Designing a minibinder against a phage tail protein

The target is a phage tail protein from Alphaproteobacteria, or possibly one domain of it.

Target sequence: MTLEEMLAQRDALLAARFRGVRTVEIDGRRVTYASDAEMAAALTDLERRIAATREGGRKRRILTSASKGL

Starting binder sequence: SARALRRLLERLLRAKSPGERRRIRRALRRILGVLSEEDLEEIFRARSLEEIIRILERLRRRYMRRNSKPEIRRFIREYYNTAIRAIRQ

The two are predicted to dock like this:
Amino acid sequence: MTLEEMLAQRDALLAARFRGVRTVEIDGRRVTYASDAEMAAALTDLERRIAATREGGRKRRILTSASKGL
Amino acid sequence: SARALRRLLERLLRAKSPGERRRIRRALRRILGVLSEEDLEEIFRARSLEEIIRILERLRRRYMRRNSKPEIRRFIREYYNTAIRAIRQ
């Protein structure tokens, strides 16, 4: 899942929550949550993944003298 | 972006053909992706930017009344205020 897709999913979850619905459409798929609490948990997990992806995008420089072509 | 929203709404209000309206509506659905289809239809039927602003203000009030959690209320405010500012410039 790309960063753009994760951000769209986050907005979809937030929108569903403030509308009071438990069904979210993401990338053509429908997901129905059992409760708002389950949606909040999914949102927390998604925000952690977004943060990790942003950290990974600032990857440290790779240097290896033993590398063969990849 | 903010400029894209106002420009697309102005084009929708001036659109002369059903095909042009459909293309503009499709683009607006992407920009206003947080809005439900029902709420988008209200905006699509509006006859002026001023009416669109009034619709957005009404939707913001409705969702603020329905939600008590601070993080959700902040999201509602930020989303709707940003859209309204974009239409006003």

All structures and outcomes described here are predicted by a model, and none comes from an experiment.

What happens when the binder's Ile76 changes to Lys and its Tyr80 to His? The mutant ranks worse than the starting sequence. Ile76, in helix 5, rests against the target's Phe18, which Tyr80 only grazes, and the model cannot place the mutant reliably. A charged lysine probably suits that aromatic ring poorly, but the effects of the two substitutions cannot be separated.

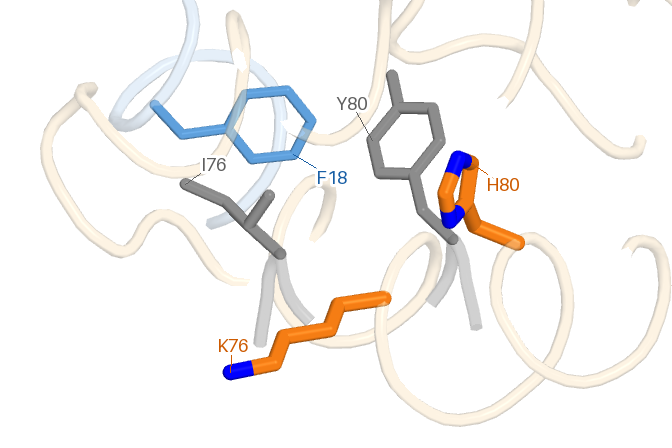
Binder Ile76 to Lys and Tyr80 to His near target Phe18, overlaid on the earlier pose, with old side chains gray, new ones orange and target residues blue. Here and below, any dashes link polar atoms that lie close in one sampled model; the text follows the consensus of the predictions, so the two can differ.

How does the binder fare with Ser36 to Pro? Predicted affinity falls. Ser36 lies in a loop against the target's Arg19, and the mutant has no dependable placement. Proline restricts the backbone and may bend this loop unfavorably.

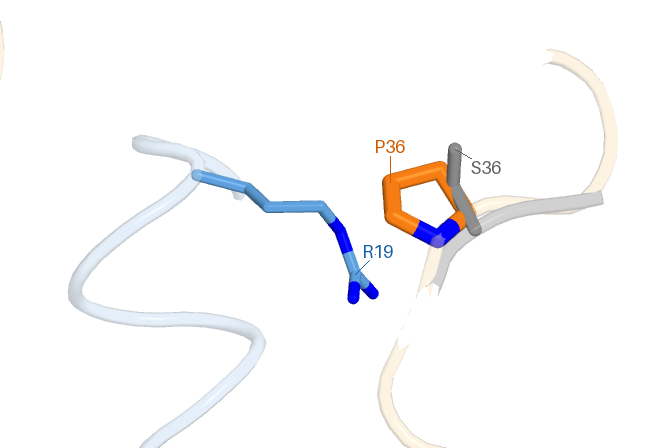
Binder Ser36 to Pro near target Arg19, overlaid on the earlier pose.

What does Val34 to Leu do in the same binder loop? The mutant ranks better and becomes the parent sequence, the basis for further substitutions and comparisons. Val34 touches the target's Ala15 and Phe18 and makes a backbone hydrogen bond to Arg19, whereas Leu34 lies against Asp11 and Ala15. The binder shifts: its Ser36 loses its packing against Arg19, while its Phe75 gains contact with Ala15 and its Tyr80 with Phe18. The longer side chain may help by seating helix 5 more snugly.

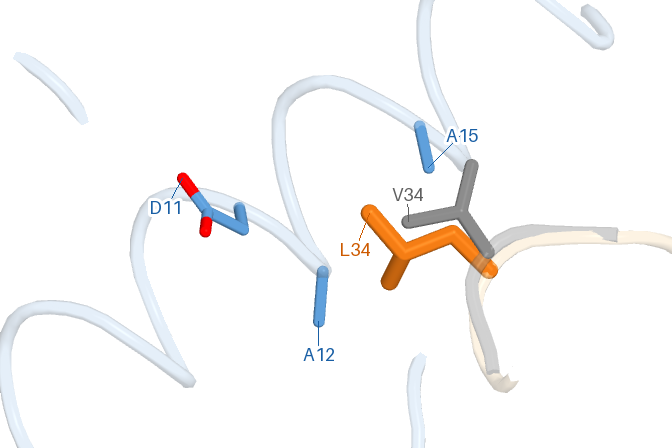
Binder Val34 to Leu near target Asp11, Ala12 and Ala15, with the old binder overlaid on the new pose.

What follows from Ile72 to Val in the binder's helix 5? Predicted affinity rises, and the substitution is kept. The smaller valine still meets the target's Arg17 and Phe18, and the binder's Lys69 no longer sits close to Arg17. Less repulsion between those positive charges may explain the gain.

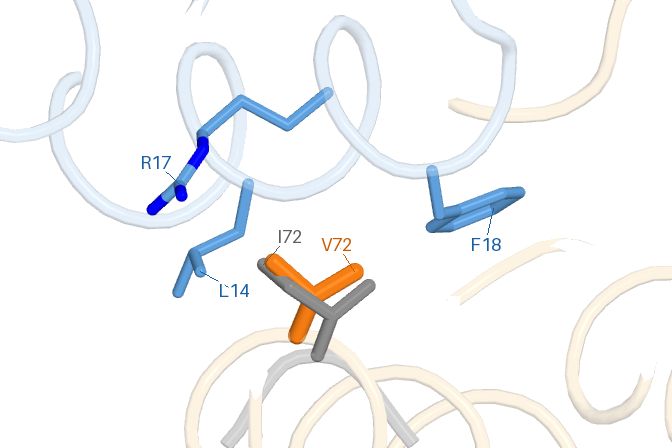
Binder Ile72 to Val near target Leu14, Arg17 and Phe18.

How do the binder substitutions Arg25 to Glu and Asn81 to Ser fare together? This mutant is a better predicted binder, and both enter the parent sequence. Neither position, in helices 2 and 5 respectively, touches the target consistently before or after. The contacts do not explain the gain, and neither substitution can be credited alone.

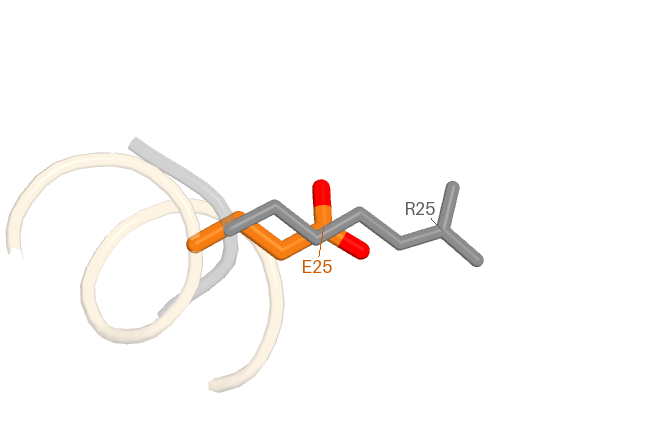
Binder Arg25 to Glu, with no target residue near enough to draw.

Does Glu57 to Lys, in the binder's helix 4, make a difference? The mutant ranks about the same, so the parent sequence keeps Glu57. Neither side chain has a lasting contact with the target, which may be why reversing the charge matters so little.

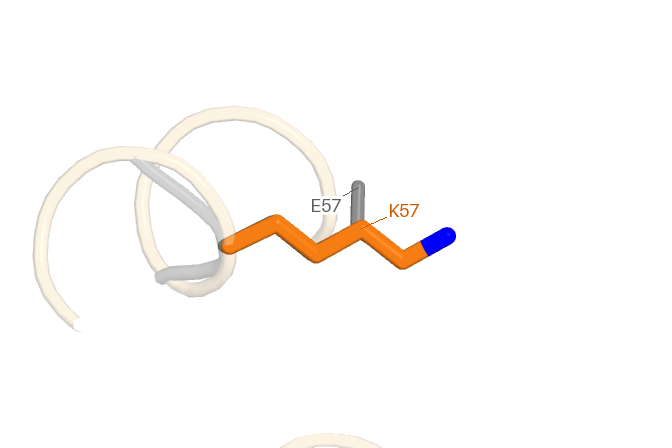
Binder Glu57 to Lys, with no target residue near enough to draw.

What if the binder's Ile76 becomes Trp? Predicted affinity falls steeply. Where isoleucine touches the target's Phe18, tryptophan lies against Asp11 and Leu14 and hydrogen bonds to the Asp11 backbone, with the binder in a different pose. The bulky ring probably cannot fit the original arrangement, and its new contacts do not appear to compensate.

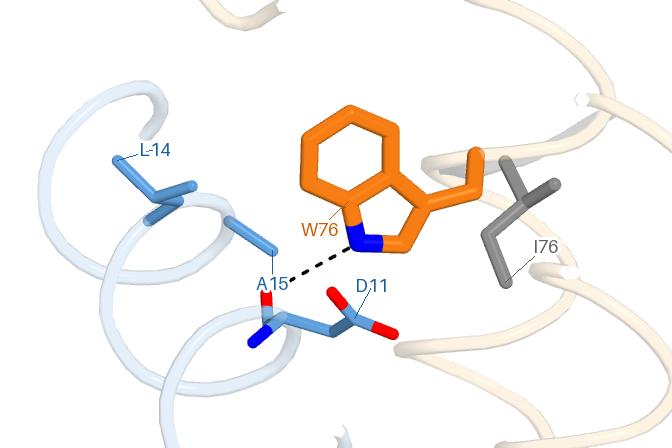
Binder Ile76 to Trp near target Asp11, Leu14 and Ala15, with the old binder overlaid on the new pose.

What is the effect of Tyr63 to Ser in the binder's helix 4? The mutant ranks far worse. Tyr63 lies against the target's Phe18 and Arg19, and with serine the model finds no convincing bound arrangement. A short polar side chain presumably cannot replace the ring's broad surface.

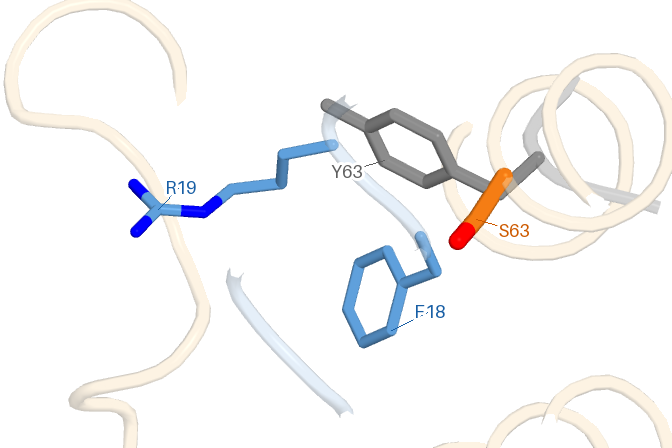
Binder Tyr63 to Ser near target Phe18 and Arg19, overlaid on the earlier pose.

How does the binder respond to Phe75 to Trp? By the model, it is much less likely to bind. Phe75 reaches from helix 5 to the target's Asp11, Leu14, Ala15 and Phe18, while the mutant's position is uncertain. Tryptophan is also aromatic, but it may be too large for this patch of target helix.

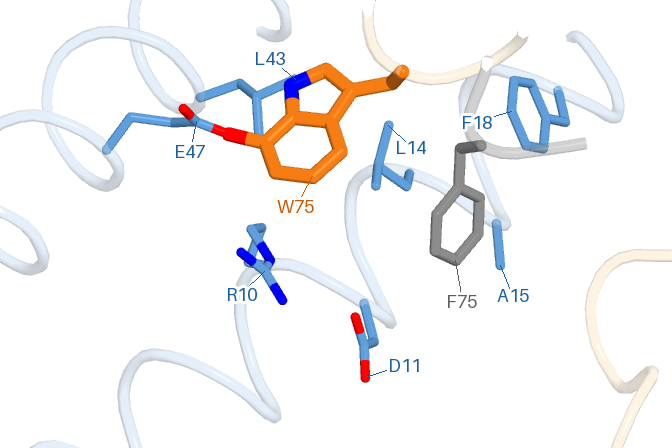
Binder Phe75 to Trp among target residues including Asp11, Leu14, Ala15 and Phe18.

What comes of Tyr63 to Gly in the binder? The mutant is a far poorer predicted binder. Glycine offers no side chain to the target's Phe18 and Arg19, and no reliable complex emerges. It may also loosen helix 4, but the similar result with serine suggests that losing the ring is the shared cause.

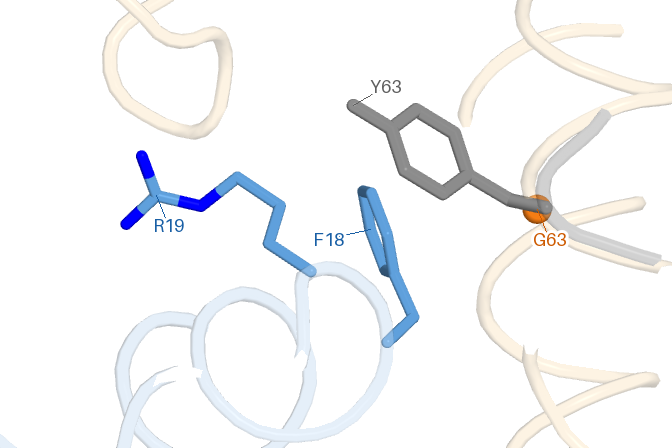
Binder Tyr63 to Gly near target Phe18 and Arg19, overlaid on the earlier pose.

What happens when the binder carries both Glu71 to Gln and Ile76 to Thr? Predicted affinity drops sharply. In the parent sequence, Glu71 of helix 5 forms a salt bridge with the target's Arg17, and Ile76 touches Phe18. The mutant cannot be placed with confidence. Glutamine removes the charge and threonine is smaller and more polar than isoleucine, so either or both could be responsible.

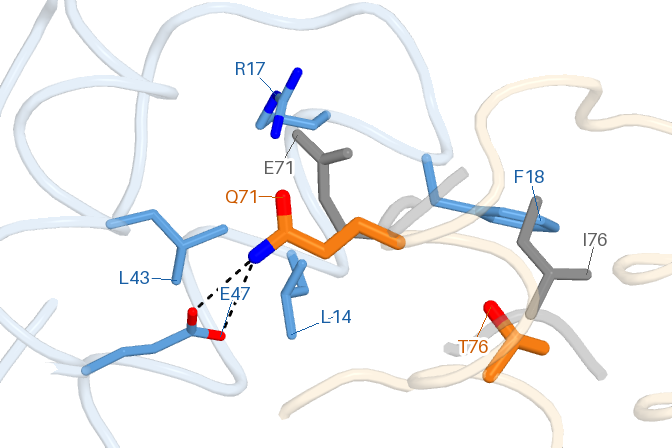
Binder Glu71 to Gln and Ile76 to Thr near target residues including Leu14, Arg17 and Phe18.

Where does Phe75 to Ser leave the binder? It ranks far below the parent sequence. The ring that spans the target's Asp11, Leu14, Ala15 and Phe18 is gone, and the model settles on no clear pose. Serine is probably too small and polar to cover this largely hydrophobic patch.

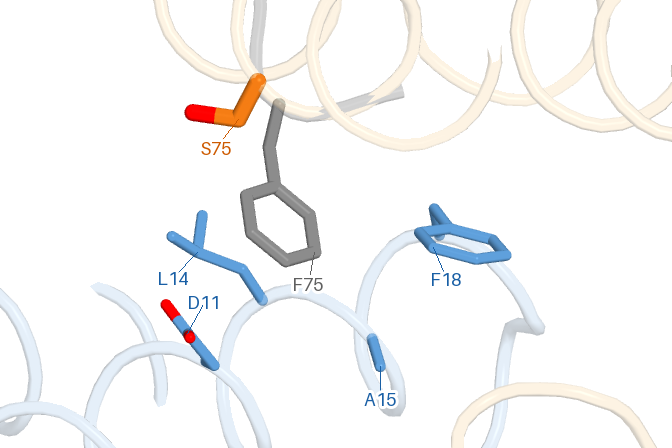
Binder Phe75 to Ser near target Asp11, Leu14, Ala15 and Phe18, overlaid on the earlier pose.

What about Leu59 to Asp in the binder's helix 4? The mutant is more likely to bind, by the model, and becomes the parent sequence. A hydrophobic side chain gives way to a negatively charged one, but neither is in regular contact with the target, so the contacts leave this gain unexplained.

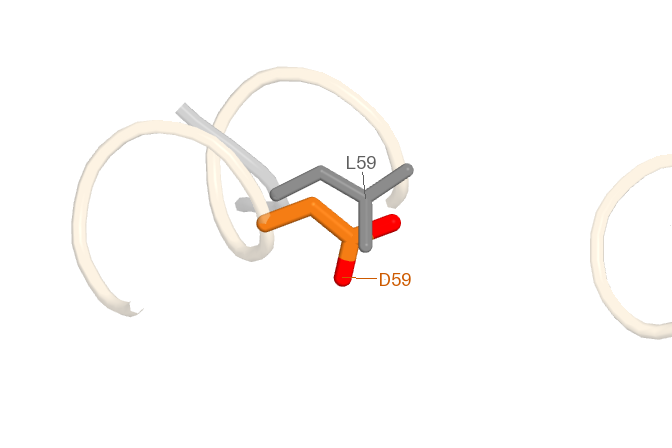
Binder Leu59 to Asp, with no target residue near enough to draw.

How does Asn67 to Ile fare in the binder loop before helix 5? The mutant ranks worse. Both side chains touch the target's Phe18, but only asparagine hydrogen bonds to its backbone. Elsewhere, the binder's Gly33 gains a backbone hydrogen bond to target Arg19, its Lys69 meets Asp36, and its Leu34 trades Asp11 for Phe18. However, its Tyr63 loses Arg19 and its Phe75 loses Phe18. The asparagine's hydrogen bond may help keep these rings aligned with the target.

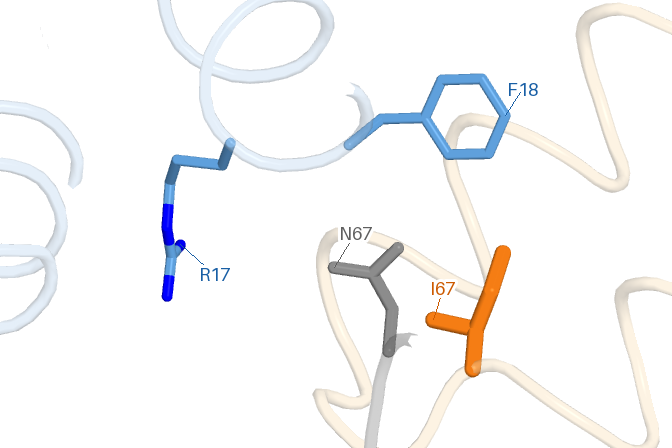
Binder Asn67 to Ile near target Arg17 and Phe18.

What results from pairing Ser36 to Tyr with Asn67 to Leu in the binder? Predicted affinity falls a long way. Ser36 only brushes the target's Arg19, whereas Tyr36 leans on Phe18. Leu67 still touches Phe18 but lacks the hydrogen bond. As the binder shifts, its Leu34 moves from target Asp11 to Phe18 and its Tyr63 loses Arg19. The missing hydrogen bond is again a plausible cause, although Tyr36 may contribute.

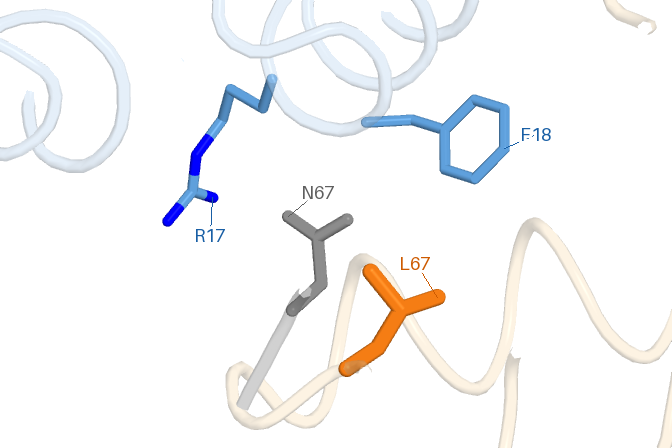
Binder Asn67 to Leu near target Arg17 and Phe18.

What does the model make of Glu71 to Phe in the binder? It rates the mutant much less likely to bind. The salt bridge to the target's Arg17 gives way to hydrophobic contact with the target's Leu14 and Leu70. The binder's Val72 also loses Arg17, while its Leu34 gains a backbone hydrogen bond to Arg19. The charge pair seems to be worth more than these additions.

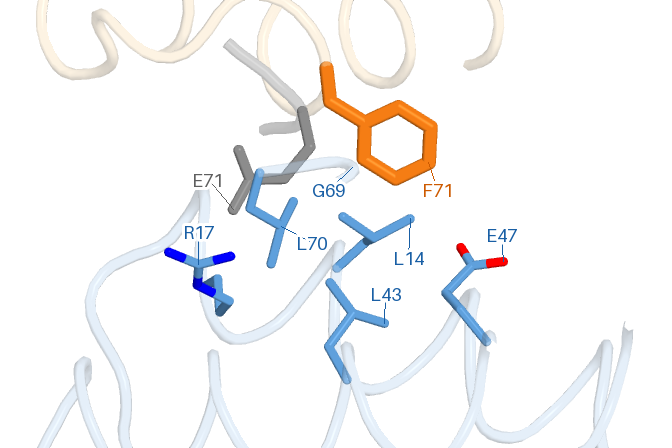
Binder Glu71 to Phe among target residues including Leu14, Arg17 and Leu70.

How does Phe75 to Val affect the binder? The mutant ranks far worse, and the model cannot say with confidence where it sits. Valine is hydrophobic, but probably too short to span the target's Asp11, Leu14, Ala15 and Phe18 as phenylalanine does. Together with the tryptophan and serine mutants, this suggests that the site calls for a close match in size and shape.

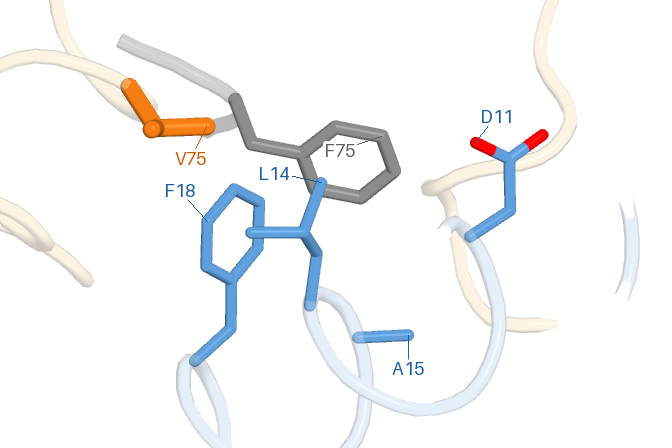
Binder Phe75 to Val near target Asp11, Leu14, Ala15 and Phe18.

What if the binder's Glu71 becomes Asp? The mutant is a poorer predicted binder. Aspartate keeps the salt bridge to the target's Arg17, but the pose shifts. Because this side chain is one carbon shorter, the binder may have to sit less favorably to reach the same partner.

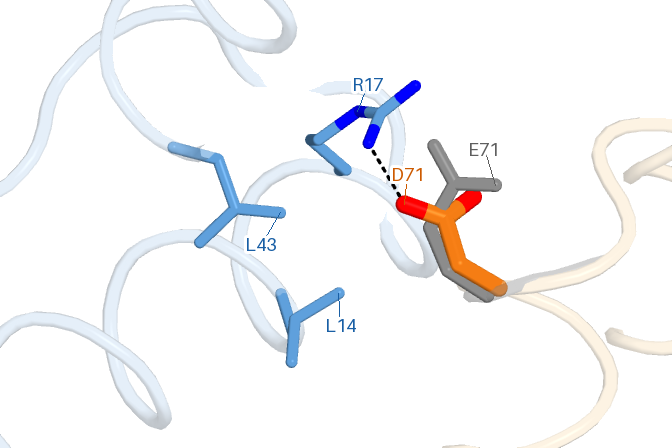
Binder Glu71 to Asp near target Leu14, Arg17 and Leu43.

What does Tyr80 to Met do in the binder's helix 5? Predicted affinity falls sharply. Tyrosine rests against the target's Phe18, whereas methionine makes no consistent contact with the target. Its flexible chain apparently cannot stand in for the contact between two aromatic rings.

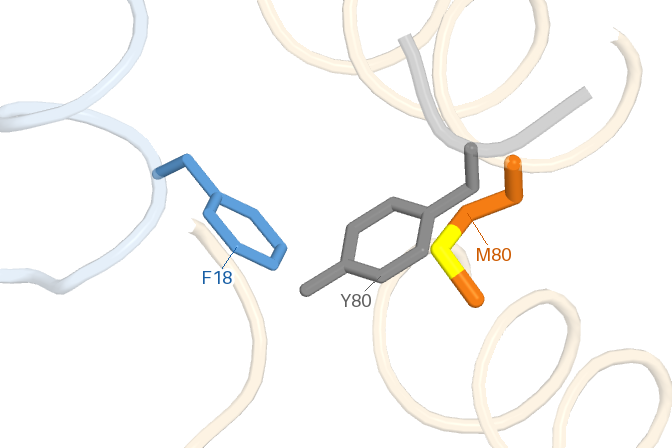
Binder Tyr80 to Met near target Phe18.

The best design overall carries Val34 to Leu, Ile72 to Val, Arg25 to Glu, Asn81 to Ser and Leu59 to Asp. It ranks far better than the starting sequence, and the model is confident of its predicted interface.

Final binder sequence: SARALRRLLERLLRAKSPGERRRIERALRRILGLLSEEDLEEIFRARSLEEIIRILERDRRRYMRRNSKPEVRRFIREYYSTAIRAIRQ

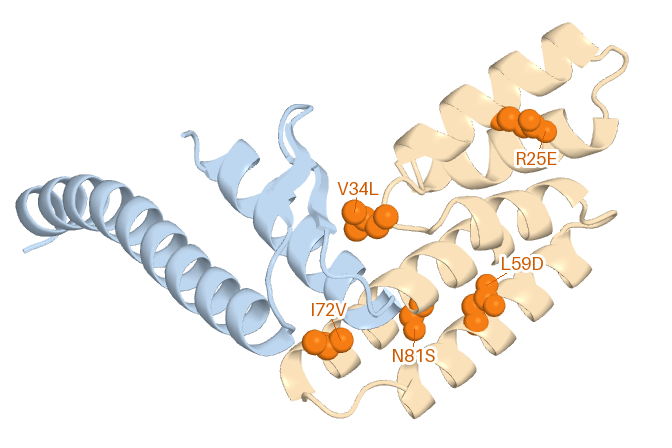
The whole final complex, with the target pale blue, the binder pale orange and the side chains that differ from the start as orange spheres.

The predictions favor a binder that surrounds the target's Phe18 with well-fitted aromatic and hydrophobic side chains. On the binder, this means Tyr63 against target Phe18 and Arg19, Phe75 across Asp11, Leu14, Ala15 and Phe18, and Ile76 and Tyr80 against Phe18. Leucine is preferred to valine at binder position 34, and valine to isoleucine at 72. Two polar contacts complete the interface: a hydrogen bond from binder Asn67 to the backbone of target Phe18, and a salt bridge from binder Glu71 to target Arg17, where both charge and reach seem to matter.

The same predictions argue against tiny side chains at binder position 63, markedly smaller or larger ones at 75, tryptophan at 76, methionine at 80 and proline at 36. They also disfavor trading the polar contacts at 67 and 71 for hydrophobic ones. Polar or charged side chains at 76 look risky too, though they appear only alongside other substitutions.